Designing a nanobody against a Salinibaculum HTH domain-containing protein

The target was an HTH domain-containing protein from Salinibaculum, possibly just one domain of it: MSETQTKMAETELEGESEAVRMVLWTRRPVCGPRTDVIDRLSSMRADGTIGSFTVETWPDEVAISEHTEHARVVEVYKEYLLWAEEHNLSITPPFERRTATSLVGGTEDVLTVPIMCLAVYDNGLSGVYPCTSEHRTWSVTDYLDAYERAGGRPATAENEVESPVYES

The starting nanobody, numbered sequentially along its chain, was: QVQLVESGGGLVQPGGSLRLSCVDSRSDLDNYIPNWYRQAPGKERELVAALVGDGIAAYADSVKGRFTISRDNAKNTVYLQMRDLKPEDTAVYYCNLKDLSTKRREPWGQGTQVTVSS

Predicted complex (target, then binder):
């Protein structure tokens, strides 16, 4: 009946963040149009329309294997694929997979990552851009244009598909 | 004409394991993306696992490391192996197949109940 039990209960009730968090993945070097995207994200954070963002880099290609040195890239790719599957969207392209012959003569899967990818978190992963619905493609800049126009998370690629679904 | 039959659910204690199965005798699984969804009382149905892309297993964070999706094409069967079950995993579990080319889903089955209770 101690404060320890009360403290644990209070801790379990605090976990929800209402602020949108964004992760921008980009290849190196970071220049040109990608700098423009970073500047836009910085402005949106300063205005309070997003809570935070980070910029991550990734190599052009990674091996998809149990022992890849790019395990984090493979894990976020799987996370983004699951999101896309749930919302009946595609992120392939810009992600691409191919089977290649390894240096030791076996085969391995190779993942090509996009030059730029934006992941949006709002109580969990809520968007990955670029993505393609049955009828159109949303680029990173298309999404940011819509976000800025709405002053918050817009109803986007999901206009046609959406919502948490009940399936179809 | 429901073609999917889920099975393997039941009552289990926390920490226990179950293996769910989903059988579709008419489909060639190579042409579909198998999914597992679950729906707890009072909540919306959520995607928990899928064999996305060309067979990559992907999982919701709440089950990652504990659940494993797989398939046996010779038996036209999709599995969900669940380990270290928690009360929060209590739900009706649904298997679903999504056509790779058309993106349309097969009709939902009746699901199988999993109850995790001490």
């Amino acid at each position: 009946m101690s404060e320890t039990q009360t403290k644990m209960a209070e801790t379990e009730l605090e976990g929800e963040s209402e602020a949108v968090r964004m992760v921008l993945w980009t290849r190196r070097p970071v220049c040109g149009p990608r700098t423009d995207v970073i500047d836009r994200l910085s402005s949106m954070r300063a205005d309070g329309t997003i809570g935070s963002f980070t910029v991550e880099t990734w190599p052009d290609e990674v091996a998809i294997s149990e022992h890849t040195e790019h395990a984090r890239v493979v894990e976020v790719y799987k996370e983004y694929l699951l999101w896309a599957e749930e919302h009946n969207l595609s992120i392939t392209p810009p992600f691409e997979r191919r089977t290649a012959t390894s240096l030791v003569g076996g085969t391995e899967d190779v993942l090509t990552v996009p030059i730029m990818c934006l992941a949006v978190y709002d109580n969990g992963l809520s968007g990955v851009y670029p993505c393609t619905s049955e009828h159109r493609t949303w680029s990173v800049t298309d999404y940011l244009d819509a976000y800025e126009r709405a002053g918050g998370r817009p109803a986007t690629a999901e206009n046609e598909v959406e919502s948490p679904v009940y399936e179809s | 004409q429901v073609q999917l039959v889920e099975s393997g659910g039941g009552l289990v204690q926390p920490g226990g394991s179950l293996r769910l199965s989903c059988v579709d005798s008419r489909s060639d699984l190579d042409n579909y993306i198998p999914n597992w969804y679950r729906q707890a009382p009072g909540k919306e149905r959520e995607l928990v696992a899928a064999l996305v892309g060309d067979g990559i297993a992907a999982y919701a964070d709440s089950v990652k490391g504990r659940f494993t999706i797989s398939r046996d094409n010779a038996k036209n069967t999709v599995y969900l192996q669940m380990r270290d079950l928690k009360p929060e995993d209590t739900a009706v579990y649904y298997c679903n197949l999504k056509d790779l080319s058309t993106k349309r889903r097969e009709p939902w089955g009746q699901g199988t109940q999993v109850t995790v209770s001490s």

Every structure and binding effect described here was computed, not measured.

The I33L mutant was predicted to bind the target much worse than the starting design. The binder's I33, in CDR1, had only grazed the target's E85, yet with leucine there the complex had no reliable pose. So light a contact does not explain the loss, though moving the side chain's branch point may have disturbed the nanobody's local shape.

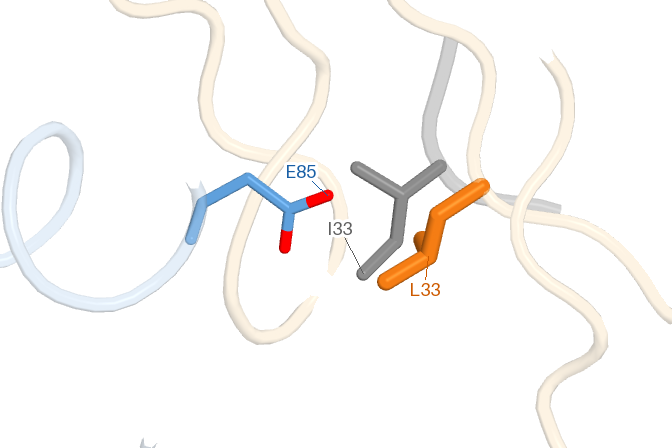
I33L beside the target's E85, with the old side chain in gray, the new one in orange and target residues in blue. These views use one predicted model apiece and draw its polar contacts as dashes; some don't hold up in repeat predictions, and the text doesn't count them.

For R105H, the call was a steep fall in predicted binding. In the binder's CDR3, R105 had made a salt bridge with the target's E85 and a hydrogen bond to its backbone. The mutant could not be placed with confidence. Histidine is shorter and mostly uncharged at neutral pH, so it was probably a poor partner for that glutamate.

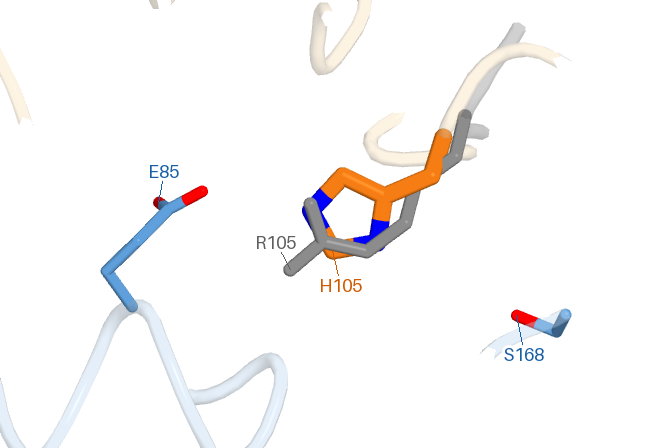
R105H laid onto the earlier pose, with the target's E85 and S168.

With I33W+I56P, modelled binding got much worse. The binder's I56, in CDR2, had rested against the target's Y77, K78 and R97, and the mutant found no dependable pose. Proline restricts the backbone, while tryptophan adds considerable bulk at position 33. Either could have been responsible.

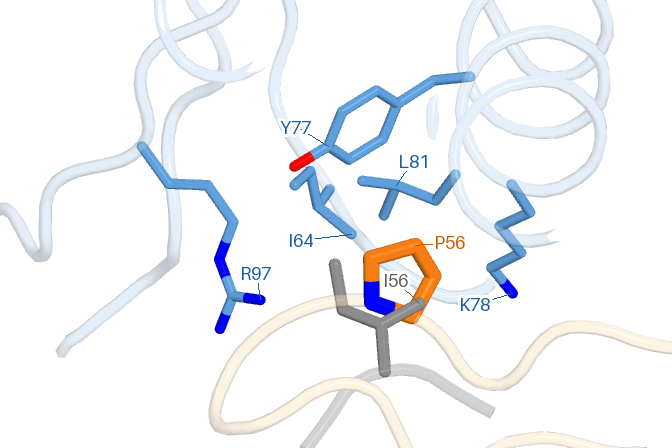
I56P laid onto the earlier pose, with the target's I64, Y77, K78, L81 and R97.

The computed affinity of R105K roughly equalled that of the running best, still the starting design, which stayed in place. Lysine gave up arginine's salt bridge and hydrogen bond and merely brushed the target's E85 and E86. Set beside the histidine result, this suggested that a long, positive side chain near these acids mattered more than the exact bonds.

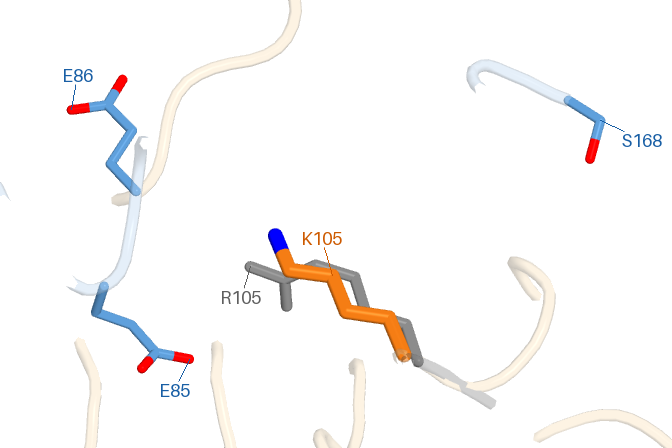
R105K with the target's E85, E86 and S168.

I33V+N35D was expected to weaken the complex severely, and no convincing pose emerged. The binder's N35, in CDR1, had lain against the target's E85 and hydrogen-bonded to it. Aspartate would replace that donor with a negative charge facing another negative charge. That seemed the likelier culprit, although this mutant could not separate it from the valine.

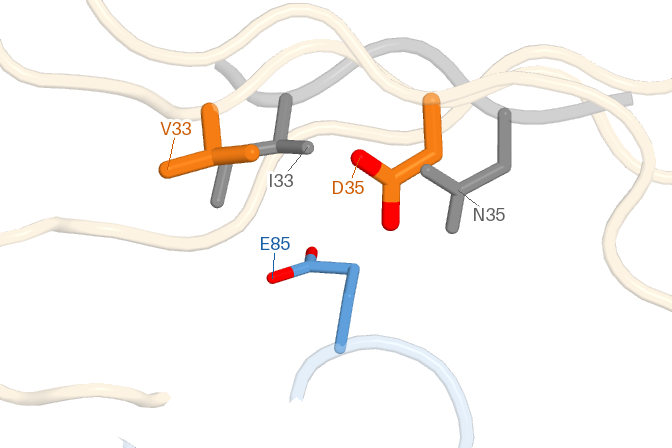
N35D and I33V beside the target's E85.

The K98R mutant was predicted to bind much better, and it became the running best. The binder's K98, in CDR3, had formed a salt bridge with the target's E85 and a hydrogen bond to N88. Arginine kept the bridge, packed against both residues and hydrogen-bonded to the backbone of the target's L89. Elsewhere, the binder's R105 gained a hydrogen bond to N88, while its D54 lost a backbone hydrogen bond with the target's R97. Arginine's broad guanidinium group probably let it engage the helix and the adjoining loop together.

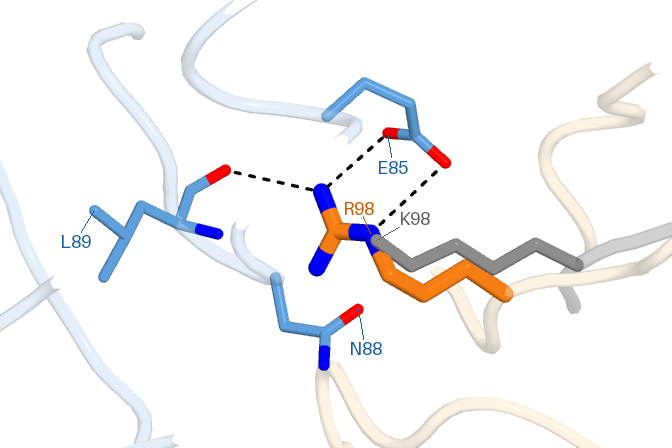
K98R with the target's E85, N88 and L89.

For I56F+P107G, predicted binding was sharply down. Phenylalanine kept isoleucine's contacts with the target's Y77, K78 and R97 and added I64 and L81, and the binder's R98 gained a hydrogen bond to the backbone of the target's N88. Position 107, in CDR3, had no lasting contact before or after. The contacts did not account for the drop. The ring may have fitted awkwardly, or glycine may have loosened the loop.

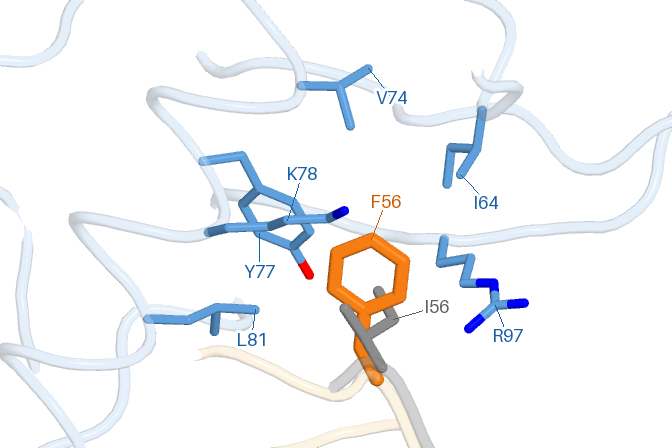
I56F among the target's I64, V74, Y77, K78, L81 and R97.

When it came to V52A+L100I, modelled binding improved, and both swaps were carried into the running best. The binder's V52, in CDR2, had touched the target's L81 and E85, whereas alanine kept only L81. The binder's A50 now met E85, and its D54 hydrogen-bonded to the target's Y77 and recovered the backbone bond with R97. A smaller side chain may have let CDR2 settle more comfortably. Position 100, in CDR3, made no steady contact either way, but an indirect contribution could not be excluded.

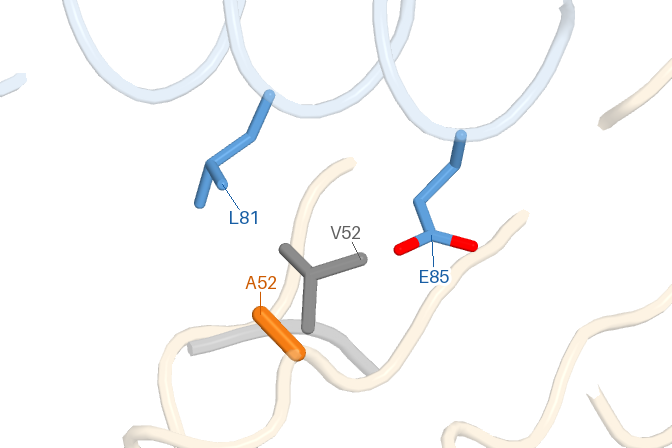
V52A with the target's L81 and E85.

The computed affinity of R98V+P107I trailed far behind that of the running best, with no trustworthy pose. The binder's R98 had been bridging to the target's E85 and hydrogen-bonding to the backbone of N88 and L89, none of which a valine side chain can do. That was a plausible cause, although replacing the non-contacting P107 may also have reshaped CDR3.

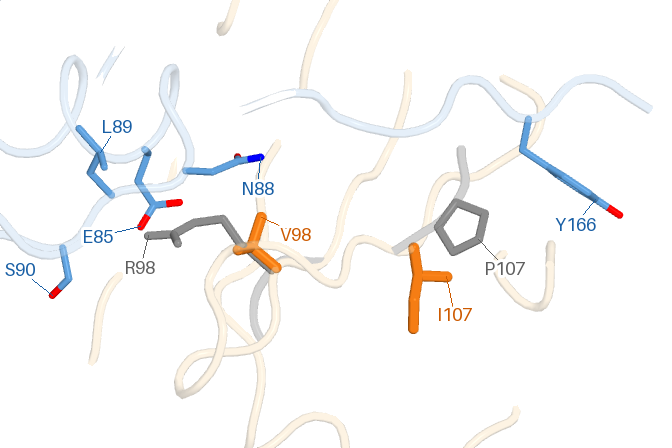
R98V and P107I laid onto the earlier pose, with the target's E85, N88, L89, S90 and Y166.

R104N was expected to weaken the complex. In the running best, the binder's R104, in CDR3, packed against the target's E134 and formed a salt bridge with it. The shorter, neutral asparagine held no steady contact. The binder's R98 also lost its bonds to the backbone of the target's N88 and L89, and its K103 left the target's T132, suggesting that the bridge helped hold the whole loop in place.

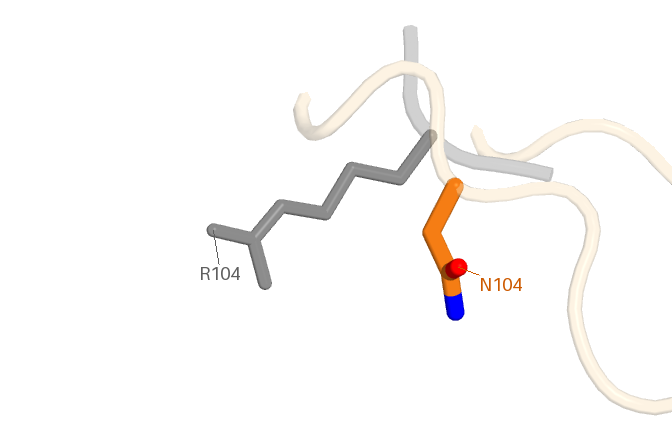
R104N with the old binder laid onto the new pose and no target residue close enough to be drawn.

The I56R+A58Y mutant was predicted to bind far worse and had no credible pose. The binder's I56 had by then been nestled among the target's I64, Y77, K78, L81 and R97, while its A58, also in CDR2, lay against K78 and L82. Arginine would bring positive charge toward the target's K78 and R97, and tyrosine might crowd the helix. The two effects could not be told apart.

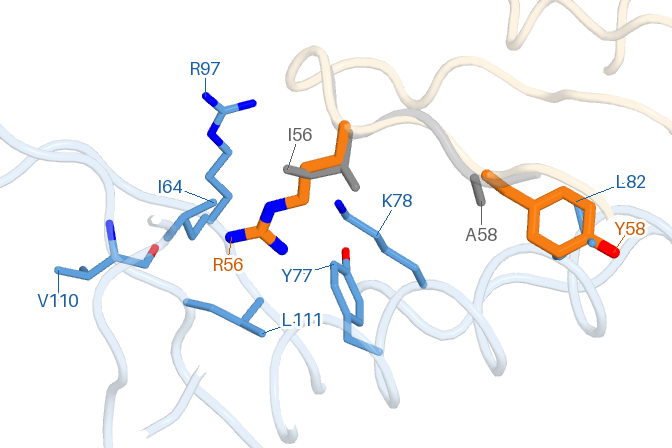
I56R and A58Y laid onto the earlier pose, near the target's I64, Y77, K78, L82 and R97.

For I33V+K103G, the prediction was that binding went down. Valine packed against the target's E85 just as isoleucine did in the running best. The binder's K103, in CDR3, had lain along the target's T132 and S133, whereas glycine only skimmed N88, and the binder's R98 again lost its bonds to the backbone of N88 and L89. The contacts pointed to the missing lysine, perhaps compounded by glycine's flexibility, though neither swap was tested alone.

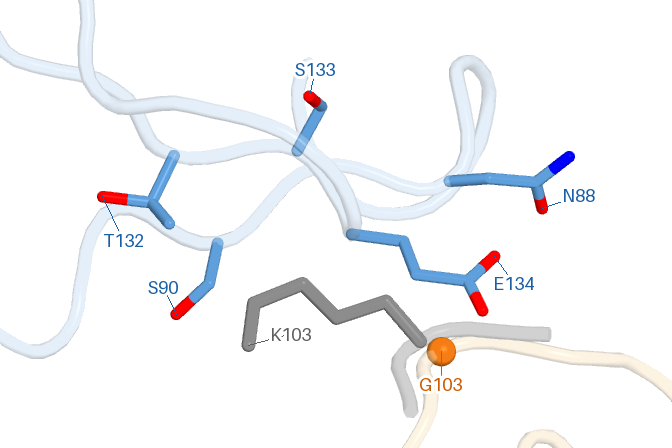
K103G with the target's N88, S90, T132, S133 and E134.

With G55T, modelled binding got better, and this mutant became the running best. The binder's G55, in CDR2, had scarcely touched the target's R97. Threonine hydrogen-bonded to the target's D109 through both backbone and side chain, and the pose shifted. The binder's D30 gained a salt bridge with the target's R97, and its framework Y37 bonded to the backbone of E85. The binder's A50 moved from E85 to L81, its A52 left L81, and its D54 lost the bond to the target's Y77. A hydroxyl suits a carboxylate, but the gain probably reflected the whole rearrangement.

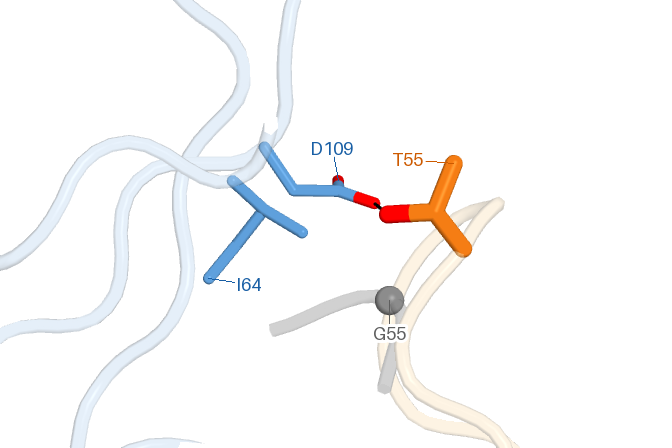
G55T with the old binder laid onto the new pose, showing the target's I64 and D109.

The computed affinity of N35D fell well short of that of the running best, and the complex no longer had a clear pose. This time the aspartate came alone, so it was sufficient for the loss. Trading the binder's hydrogen bond to the target's E85 for repulsion between carboxylates was the natural explanation.

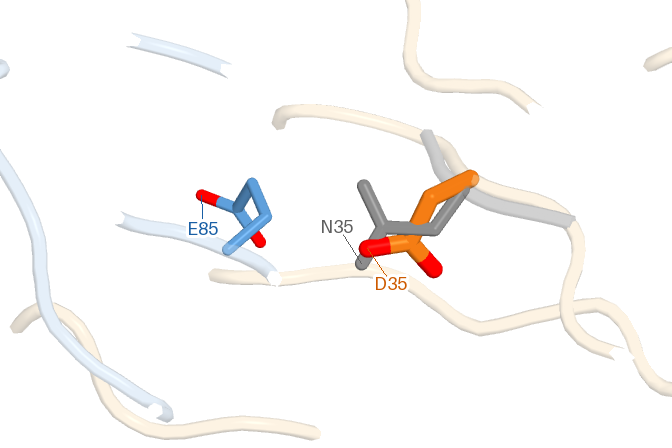
N35D laid onto the earlier pose, beside the target's E85.

D30L+K103R was expected to weaken the complex greatly. Leucine at position 30, in CDR1, lost the salt bridge with the target's R97 and found no steady contact in its place. The binder's K103 had spanned the target's S90, T132, S133 and E134, but arginine kept only S90. The binder's Y37, A50 and A52 also lost their contacts with the target's helix. Both swaps gave something up, so neither could be singled out.

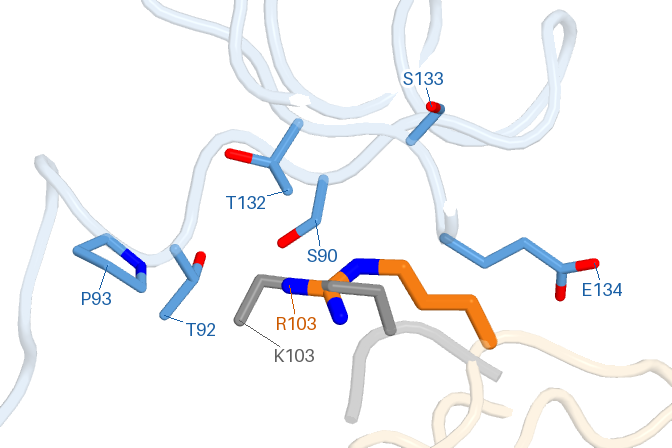
K103R with the target's S90, T92, P93, T132, S133 and E134.

The D54S mutant was predicted to bind much worse. The binder's D54, in CDR2, had a backbone hydrogen bond to the target's D109, which also put like charges close together. Serine kept the bond and removed the apparent repulsion, so the local contacts did not explain the result. However, the binder's D30 lost its salt bridge with the target's R97, hinting that D54 helped maintain the arrangement around it.

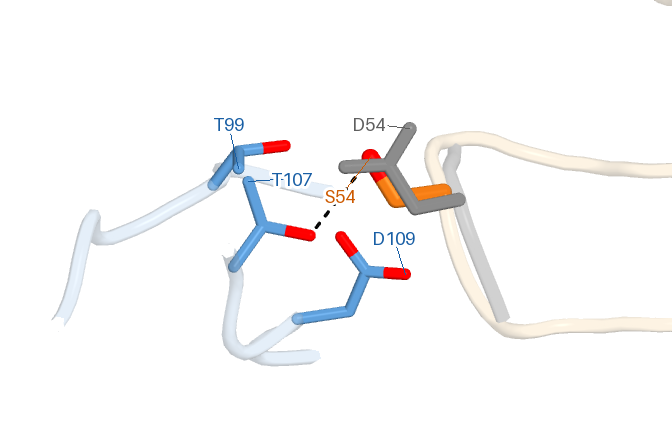
D54S with the target's T99, T107 and D109.

For D30T+A50P, predicted binding was far down. Threonine could not keep the salt bridge with the target's R97, and proline at position 50, in CDR2, lost alanine's contact with the target's L81. The pose shifted, taking the binder's I33 off the target's E85 and its A58 off L82, though it also separated the binder's R71 from the like-charged R97. The lost bridge, a backbone distorted by proline, or both may have been responsible.

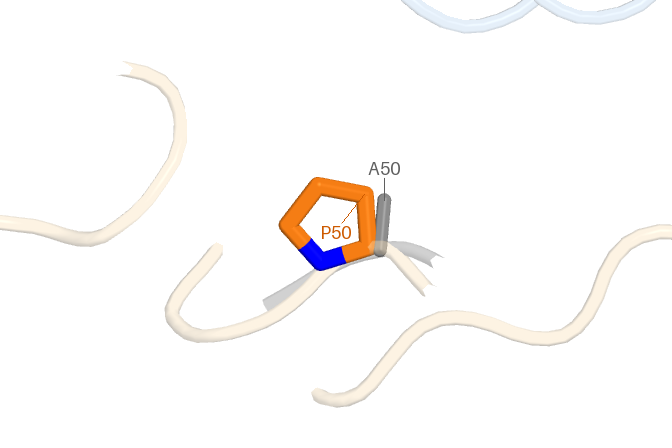
A50P with the old binder laid onto the new pose and no target residue close enough to be drawn.

When it came to R105T, modelled binding got much worse, and no pose could be assigned with confidence. The binder's R105 had held the target's E85 by a salt bridge and a backbone hydrogen bond, and had also bonded to N88. Threonine presumably lacked both the reach and the charge, consistent with lysine being tolerated here and histidine not.

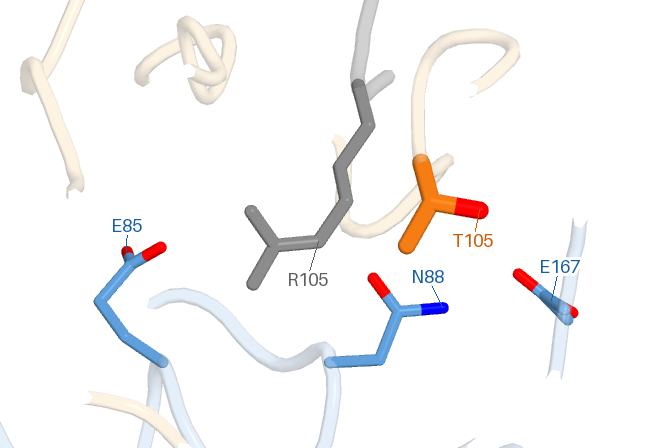
R105T laid onto the earlier pose, with the target's E85, N88 and E167.

The best design overall carried V52A+G55T+K98R+L100I. It had a confidently modelled interface and was predicted to bind far better than the starting nanobody.

Its sequence was: QVQLVESGGGLVQPGGSLRLSCVDSRSDLDNYIPNWYRQAPGKERELVAALAGDTIAAYADSVKGRFTISRDNAKNTVYLQMRDLKPEDTAVYYCNLRDISTKRREPWGQGTQVTVSS

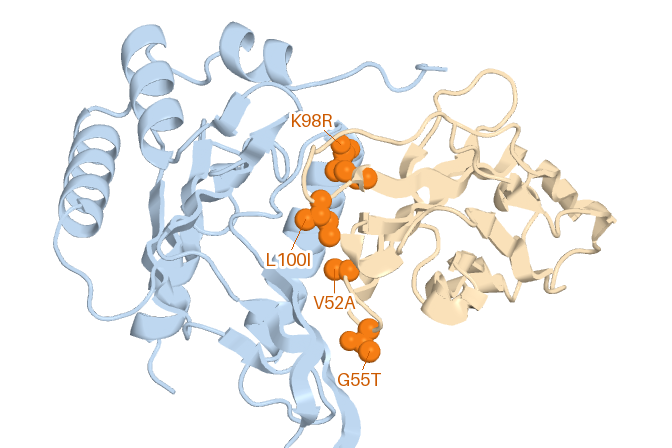
The final complex, with the target in pale blue, the binder in pale orange and the side chains that differ from the start as orange spheres.

Above all, the predictions favored a binder that surrounded the target's E85 with positive charges and hydrogen-bond donors. That meant arginine at binder position 98, a long basic residue at 105 and the neutral N35, supported by Y37. Further along CDR3, they favored keeping R104 against the target's E134 and K103 along T132 and S133.

Against the target's helical patch of Y77, K78, L81 and L82, the preferred design used modest nonpolar side chains: A50, A52, I56 and A58, with the framework L47 alongside. It kept the beta-branched I33 beside the target's E85. At the target's D109 and R97, the predictions favored a hydroxyl at binder position 55 and keeping the acids D54 and D30, even though D54 looked badly placed.

They argued against an acid at binder position 35, leucine at 33, and short or uncharged replacements for the basic CDR3 residues. Mutants that put proline or bulky side chains into CDR2, or replaced P107, also had much weaker predicted binding, though those swaps always came paired with another and remained suspects only.